Student: This site poses an awkward chemical problem. Greasy side chains, several of them phenylalanines, lie among acidic glutamates and aspartates, with a lysine close by. A binder has to satisfy oil and charge in the same small area. The target is a GNAT-family acetyltransferase from Eubacteriales, possibly one domain of it, and the binder is a nanobody. Both chains are numbered sequentially from their first residue.
The target sequence is: MQQNISAIFFEQKRFVGYVYEENDEVLGCIFALCKISGSKEEIYINEMAVLPERQGHGIGKQLLNAVKDYSKEKGLAGIVLYTSEYAPAAKFYEKNGFKLSNGTICMYCEQ
The starting nanobody, our first template, is: DVQLVESGGGLVQPGGSLRLSCAASESKSRILLMAWYRQGPGEQRELVAVITVAGNTNYADSVKGRFTISRDNAKNMVYLLMSNLRPEDTAVYYCNRNGRKPWGQGTQVTVSS

Modelled complex:
């Protein structure tokens, strides 16, 4: 039906935020930062959350679509995120067109 | 009742500190996002700081390193600790969840010698 998305931007920080609301209640949010990688700019999703009792009703997809639309509008090279391979979120992103990055790995140093 | 009420503003000398508070109504809904905005004399309202449910924060460059946004989910409160205040920080400060109407009354911060 009608989109319930509002945007929050920090122009200097390349911050992109969207919230989903119904009846003046925020039910979900997505936050991202645009980062330059070489000669290209990509958008990195840092966080997406939907209230537990409202999950499974398409709110996450609408928030993700807002980020996809922003990326297209700005001509960004792509959308990047990091998530646990075993978390439910991985399946959500796969259903929405995300694939494992080819040739990139995540490394850490235990402290 | 989903009203947000700002408080904690006042008159302070340059270099001083203030802590602003944002009280959400008695709603038991989890707060997924809270943001502080400000509007100076003759200026447009601008986003100052944001905090998410996960505790991730982001700040306008003009306040980074001087302002700290925080939240207390048990009390349904969000705070903005402002340090090393400058005259250009003079503004009405608003808290908000979506960047849209309705806006509260705000709380006036005036930085003057």
């Amino acid at each position: 039906m009608q989109q319930n998305i509002s945007a929050i931007f920090f122009e200097q920080k390349r911050f992109v935020g969207y919230v989903y609301e119904e009846n003046d209640e925020v039910l979900g949010c997505i936050f991202a930062l645009c980062k330059i990688s070489g000669s290209k700019e990509e958008i990195y999703i840092n966080e997406m959350a939907v209230l537990p009792e409202r999950q499974g009703h398409g709110i996450g997809k609408q928030l993700l679509n807002a980020v996809k639309d922003y990326s297209k509008e700005k001509g960004l090279a792509g959308i990047v995120l990091y998530t646990s391979e075993y978390a439910p979120a991985a399946k959500f992103y796969e259903k929405n067109g995300f694939k494992l990055s080819n040739g990139t790995i995540c490394m850490y140093c235990e402290q | 009742d989903v009203q947000l009420v700002e408080s904690g503003g006042g008159l302070v000398q340059p270099g001083g500190s203030l802590r602003l508070s944002c009280a959400a109504s008695e709603s038991k809904s989890r707060i997924l996002l809270m943001a502080w905005y400000r509007q100076g004399p003759g200026e447009q309202r601008e986003l100052v700081a944001v905090i998410t449910v996960a505790g991730n924060t982001n700040y306008a460059d003009s306040v980074k390193g001087r302002f700290t946004i925080s939240r207390d989910n048990a009390k349904n409160m969000v705070y903005l600790l402002m340090s090393n205040l400058r005259p250009e920080d003079t503004a009405v400060y608003y808290c908000n969840r979506n960047g849209r109407k309705p806006w509260g009354q705000g709380t006036q911060v005036t930085v003057s010698s």
How far can we trust what we say about it?

Tutor: Every structure and every binding outcome here is computed, not measured, so read each effect as a prediction. Whether any of these designs really binds is unknown. A candidate replaces the template only if it is predicted to be better.

Student: Then characterise the predicted binding outcome of Y59R/N98E/R100P, with one mutation at the end of CDR2 and two in CDR3.

Tutor: Impaired binding, by prediction, so the template stays. The model doesn't place the template or this candidate reliably on the target, so no contact explains the loss. Glu98 does bring negative charge to a site rich in acids, which may hurt, but three mutations arrive together and none can be blamed alone.

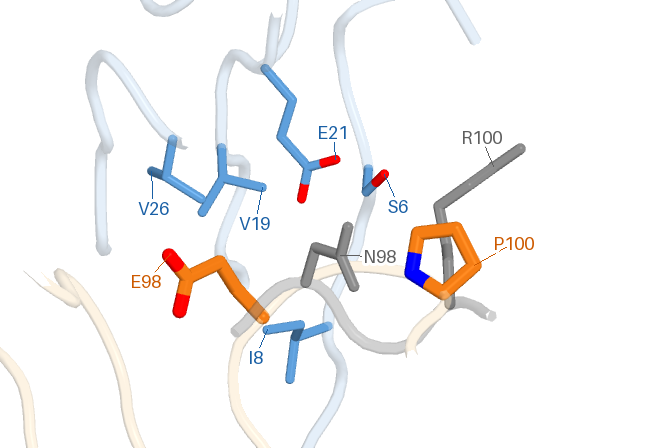
Close-up of N98E and R100P, with the old side chains in gray, the new ones in orange and the target's Ser6, Ile8, Val19, Glu21 and Val26 in blue. In every panel, a dashed line is a polar contact in that particular model; some don't hold up in repeat predictions, and the text doesn't count them.

Student: Should N98S, a single CDR3 mutation on the same template, be considered a downgrade?

Tutor: No, it is predicted to be essentially a lateral move, and the template is kept. Asn98 has no dependable contact to compare with, while Ser98 is modelled with a hydrogen bond to the target's Glu21. Serine is small and polar like asparagine, so it may simply do a similar job.

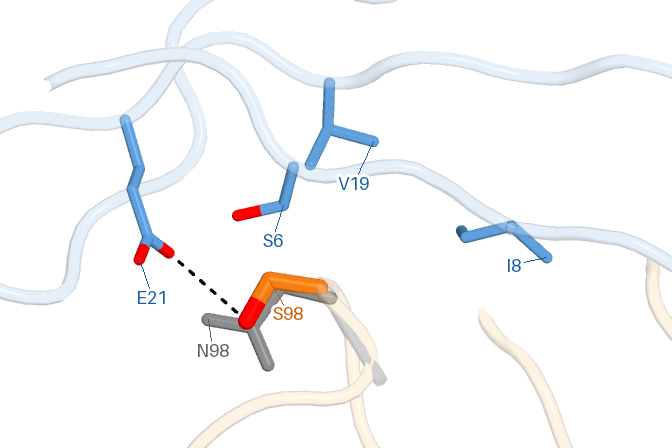
Close-up of N98S beside the target's Ser6, Ile8, Val19 and Glu21.

Student: Would you expect L33G, in CDR1, to loosen the hold on the target?

Tutor: Yes, the computed hold loosens, and the template stays. Neither version is placed with confidence, so we can't say what Leu33 was touching. Glycine has no side chain, so the likely cost is lost greasy surface.

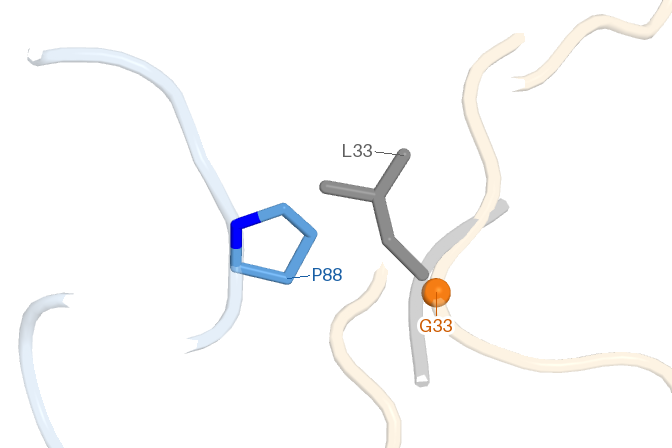
Close-up of L33G near the target's Pro88, with the old binder laid onto the new pose.

Student: In which direction does L33K shift affinity, if the same leucine becomes a lysine?

Tutor: Downward; predicted affinity drops, and the template is unchanged. Lysine is long, but it ends in a charge. Together with the glycine result, this suggests that position 33 needs a greasy side chain, not just a large one. The uncertain poses can't confirm that yet.

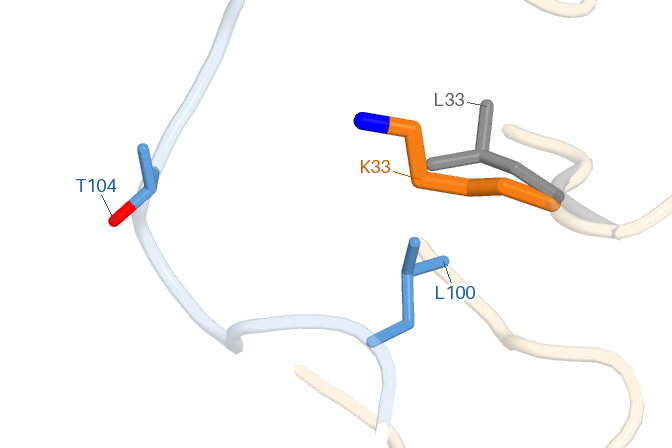
Close-up of L33K near the target's Leu100 and Thr104, with the old binder laid onto the new pose.

Student: Next, characterise S29N/V50P/A54L, which spans CDR1 and CDR2.

Tutor: Impaired binding is the prediction, so this candidate is dropped. No trustworthy contact is available at any of the three positions, before or after. Proline at 50 could disturb the local backbone, but the mutations came as a set and the cause stays open.

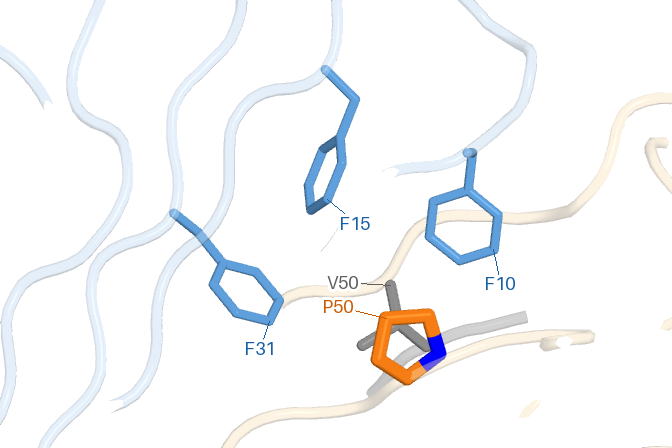
Close-up of V50P beside the target's Phe10, Phe15 and Phe31.

Student: Is V53R a downgrade from the template? An arginine in CDR2 sounds attractive beside so many acids.

Tutor: Yes, a downgrade, according to the predictions, and Val53 is retained. The model gives no firm position for either side chain, so the contacts don't explain the loss. The useful caution is that adding positive charge near an acidic site is not automatically a gain.

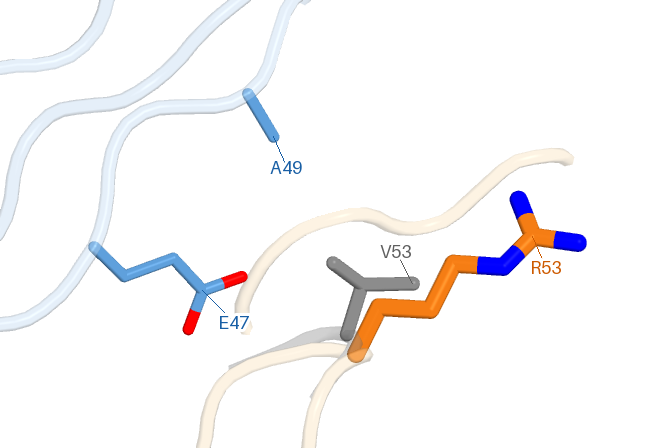
Close-up of V53R beside the target's Glu47 and Ala49.

Student: Would R100N, which removes a positive charge from CDR3, loosen the binder's hold?

Tutor: No, the hold is predicted to be about the same, and the template stays. Neither Arg100 nor Asn100 has a confident contact. Perhaps the arginine isn't yet doing useful work in this template, since losing its charge costs so little.

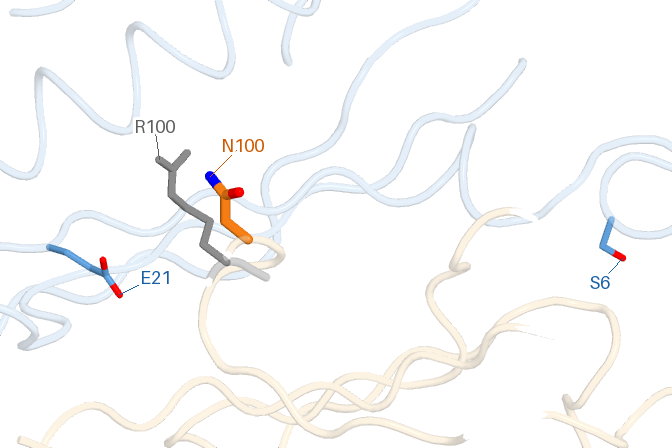
Close-up of R100N beside the target's Ser6 and Glu21.

Student: And R100P on its own: which way does affinity move?

Tutor: Neither direction; affinity is predicted to be roughly unchanged, and the template is kept. Again there is no reliable contact on either side of the swap. This does help with the earlier triple candidate: R100P alone looks harmless, so that loss more likely came from Y59R, N98E or the combination.

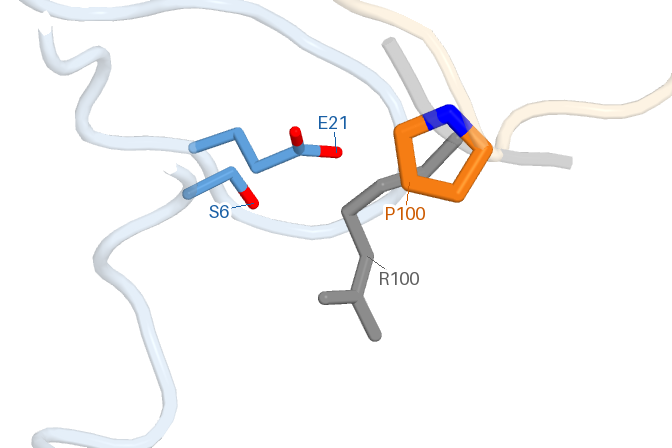
Close-up of R100P beside the target's Ser6 and Glu21.

Student: Characterise A54V, a slightly bulkier residue in CDR2.

Tutor: Impaired binding, as modelled, so Ala54 stays. The interface around it is unresolved in both versions, and no contact accounts for the drop. Extra bulk may be unwelcome here, which would also fit the failed set containing A54L.

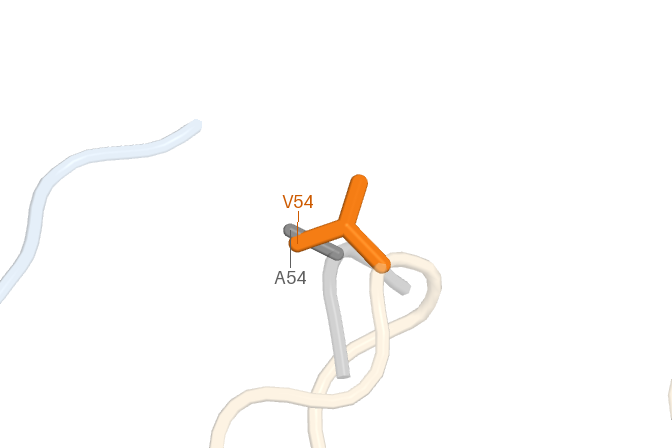
Close-up of A54V, with the old binder laid onto the new pose and no target residue close enough to be drawn.

Student: Now N58L, at the far end of CDR2. Is swapping a polar side chain for a greasy one a downgrade?

Tutor: No, it is an upgrade, and a large one by prediction, so N58L becomes the new template. Asn58 had no dependable contact, whereas Leu58 is modelled against the target's Phe10 and Phe15. A greasy side chain likely suits those aromatic rings better than a polar amide does.

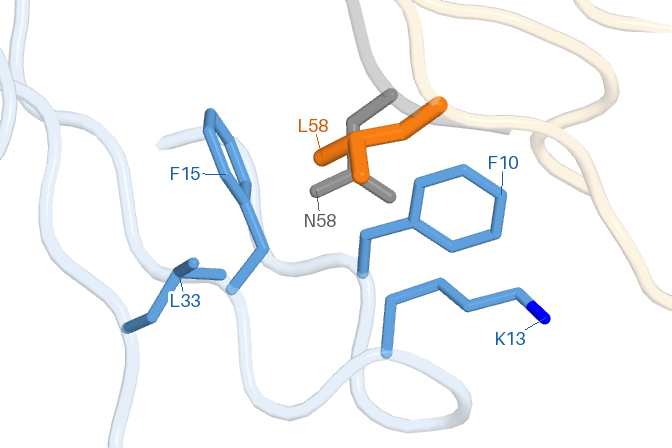
Close-up of N58L beside the target's Phe10, Lys13, Phe15 and Leu33.

Student: With Leu58 in place, would L33K still loosen the hold?

Tutor: Yes, and by a wide margin in the predictions, so the template keeps Leu33. Now we can see what is at stake: Leu33 rests against the target's Ile8 and Phe31. With Lys33 the confident placement disappears. A charged end among greasy neighbours is the probable problem.

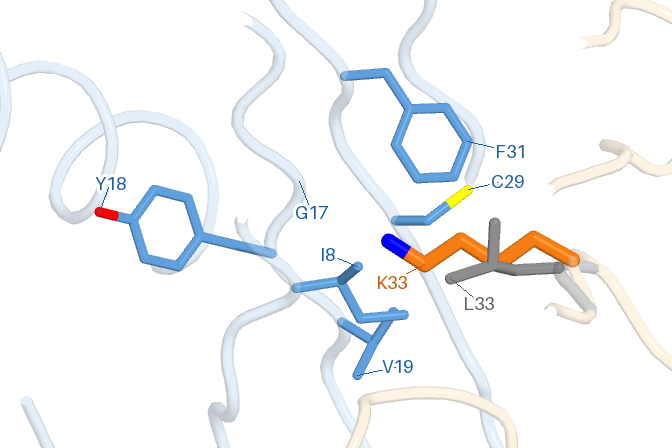
Close-up of L33K, laid onto the earlier design's pose, with the target's Ile8, Gly17, Tyr18, Val19, Cys29 and Phe31.

Student: Predict the direction for R30K/L32V/N98Y, two mutations in CDR1 and one in CDR3.

Tutor: Downward, with a large predicted drop in affinity, so the template stays. In the template, Arg30 packs against Leu51 and forms a salt bridge with Glu53. Leu32 covers Val26, Leu27, Gly28 and Leu51. Asn98 hydrogen-bonds to Ser6 through its backbone, and also bonds to Glu21 while packing on it and Val19. None of this survives with confidence. Valine's smaller greasy surface and tyrosine's bulk are both suspects, but the set can't separate them.

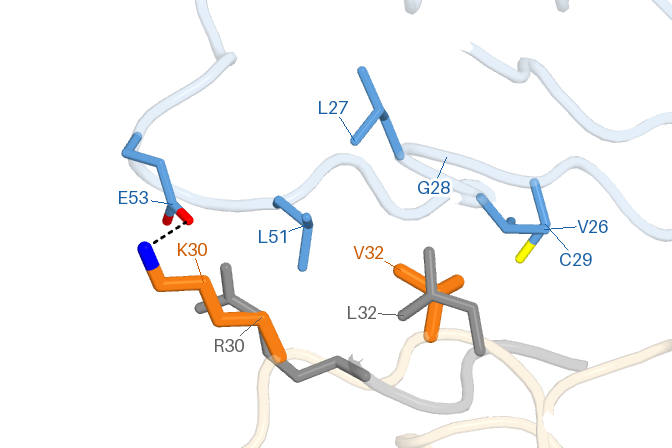
Close-up of L32V and R30K beside the target's Val26, Leu27, Gly28, Cys29, Leu51 and Glu53.

Student: Characterise S29Y, which puts a large aromatic residue in CDR1.

Tutor: Improved binding, by prediction, and S29Y joins Leu58 in the new template. Ser29 only grazes the target's Glu25, while Tyr29 packs against Glu25, Leu27, Leu51 and Glu53. Its broad ring probably offers far more surface than serine. Nearby, the binder's Val2 now packs on Asp24 and Glu25, and Ser27 hydrogen-bonds to Glu25, though Thr52 gives up its packing on Glu47.

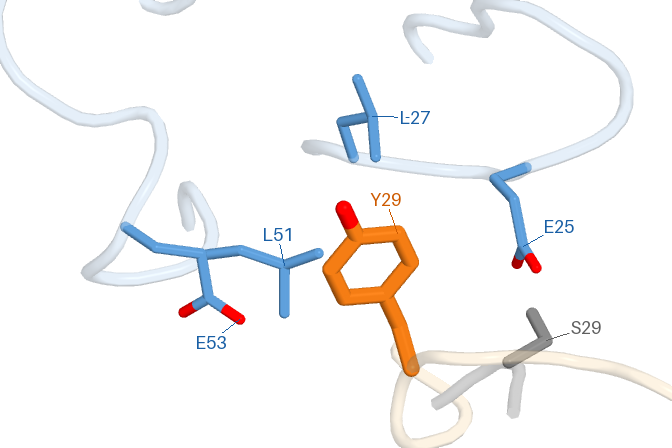
Close-up of S29Y beside the target's Glu25, Leu27, Leu51 and Glu53.

Student: Is R30P/V53I/L58N a downgrade? It returns position 58 to asparagine.

Tutor: Yes, a severe one in the predictions, and the template stands. Arg30 had only light contact with the target's Leu51 and Pro52, and Val53 with Glu47 and Ala49, but Leu58 was packed on Phe10 and Phe15. The confident pose is lost. Putting a polar side chain back against those rings is the likeliest cause, though this set alone doesn't prove it.

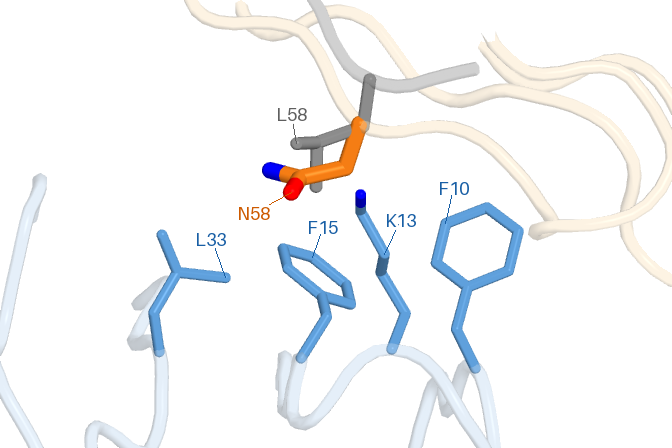
Close-up of L58N beside the target's Phe10, Lys13, Phe15 and Leu33.

Student: Would R30P/A54G/N98T loosen the hold, with changes in all three loops?

Tutor: No, it is predicted to tighten it, and all three mutations enter the template. Pro30 still touches Leu51 lightly. Gly54 keeps the backbone hydrogen bond to Glu47 but loses alanine's packing there. Thr98 trades Asn98's contacts with Glu21 for a backbone hydrogen bond to Ser6 and packing on Val19, which Leu33 now packs on too. Threonine's methyl group may suit Val19, but the gain belongs to the set, not to any one member.

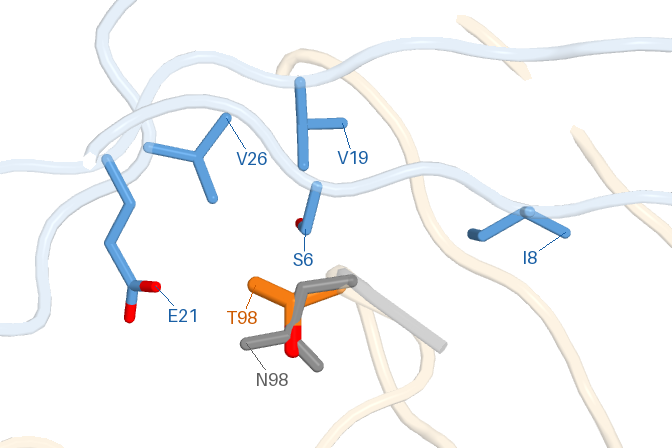
Close-up of N98T beside the target's Ser6, Ile8, Val19, Glu21 and Val26.

Student: Which way does G99R, in CDR3, shift affinity?

Tutor: Downward; affinity is predicted to fall, so Gly99 stays. Gly99 merely brushes Ile8, and Arg99 merely brushes Ala7, so the new side chain earns almost nothing. Leu33 gains packing on Ile8, Thr52 on Phe15 and Val53 on Cys29. However, Leu32 loses Leu51, and Thr98 loses its backbone hydrogen bond to Ser6. Arginine's bulk may be what shifts the neighbours.

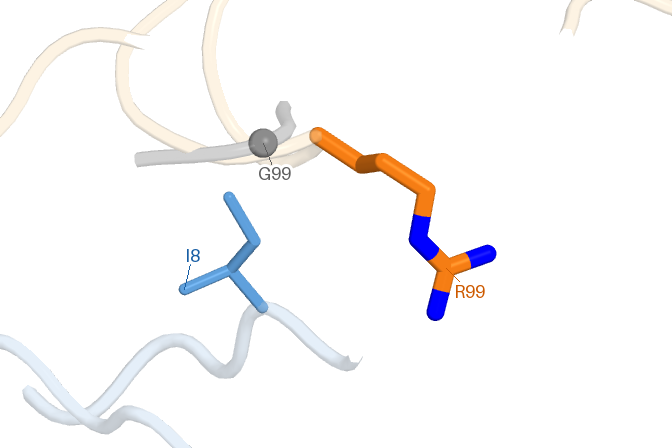
Close-up of G99R beside the target's Ile8.

Student: Characterise V53I, this time alone.

Tutor: Unchanged binding, as far as the predictions can tell, and the template keeps Val53. Both side chains make the same faint contact with Glu47 and Ala49. Isoleucine is only slightly larger and just as greasy, so a small effect is reasonable. It also makes V53I an unlikely culprit in the earlier failed set.

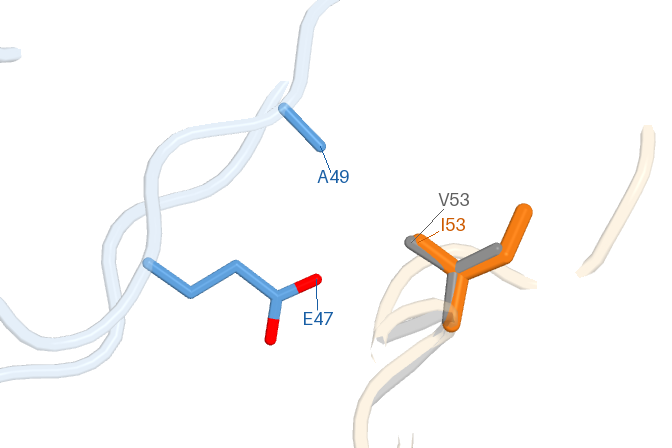
Close-up of V53I beside the target's Glu47 and Ala49.

Student: Last, is L58G a downgrade?

Tutor: Yes, a drastic one by prediction, and Leu58 is kept. In the template it packs on Phe10, Lys13, Phe15 and Phe31; Gly58 only skims Phe15 and Phe31. Val50 picks up packing on Phe31, but Val2 loses Asp24 and Glu25, and Lys28 loses its backbone hydrogen bond to Glu25. The simplest inference is that the greasy side chain itself matters, because this mutation was made alone.

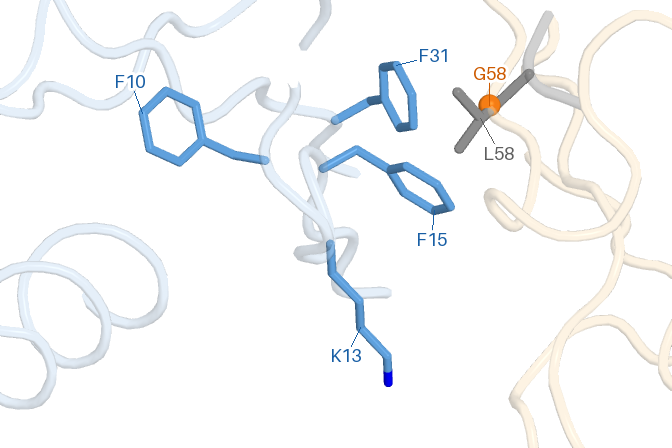
Close-up of L58G beside the target's Phe10, Lys13, Phe15 and Phe31.

Student: So which design finishes best, and what does it carry?

Tutor: The template from R30P/A54G/N98T does. Relative to the start it carries S29Y/R30P/A54G/N58L/N98T, and it is predicted to be far better, with a confidently modelled interface.
The final nanobody sequence is: DVQLVESGGGLVQPGGSLRLSCAASESKYPILLMAWYRQGPGEQRELVAVITVGGNTLYADSVKGRFTISRDNAKNMVYLLMSNLRPEDTAVYYCNRTGRKPWGQGTQVTVSS

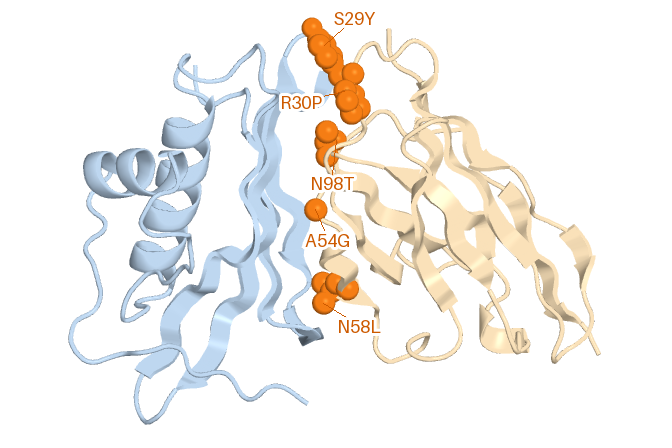
The whole final complex, with the target in pale blue, the binder in pale orange and the side chains that differ from the start as orange spheres.

Student: What does this target want from a binder, then?

Tutor: The predictions favor a greasy core with polar and charged contacts around it. Position 58 wants a greasy side chain such as leucine against Phe10, Phe15 and Phe31; glycine fails alone, and asparagine is the weaker choice. Position 33 also wants leucine, since glycine and lysine both lose. Leu32 covers Val26, Leu27 and Leu51 and looks worth keeping, although valine was tried only within a set. Position 29 favors tyrosine, which reaches both greasy and acidic neighbours.

Around that core, Arg97 forms a salt bridge with Glu25, and Asp61 does the same with Lys13. Arg100 pairs with Glu21 in the final model, yet its replacements were neutral in the starting design, so its present value is untested. Position 98 accepts small polar residues: serine is neutral, and threonine sits in a winning set. Glutamate and tyrosine appear only in losing sets.

Avoid bulk at 54, where valine loses and glycine is at least tolerated, and keep glycine at 99. At 53, valine and isoleucine are interchangeable, but arginine is disfavored. Proline at 30 is acceptable in the winning set, with no proof that it helps. Finally, match charges with care: Asp1 lies near the target's Asp24, and Lys64 near its Lys13, two like-charge pairings that a better binder would probably avoid.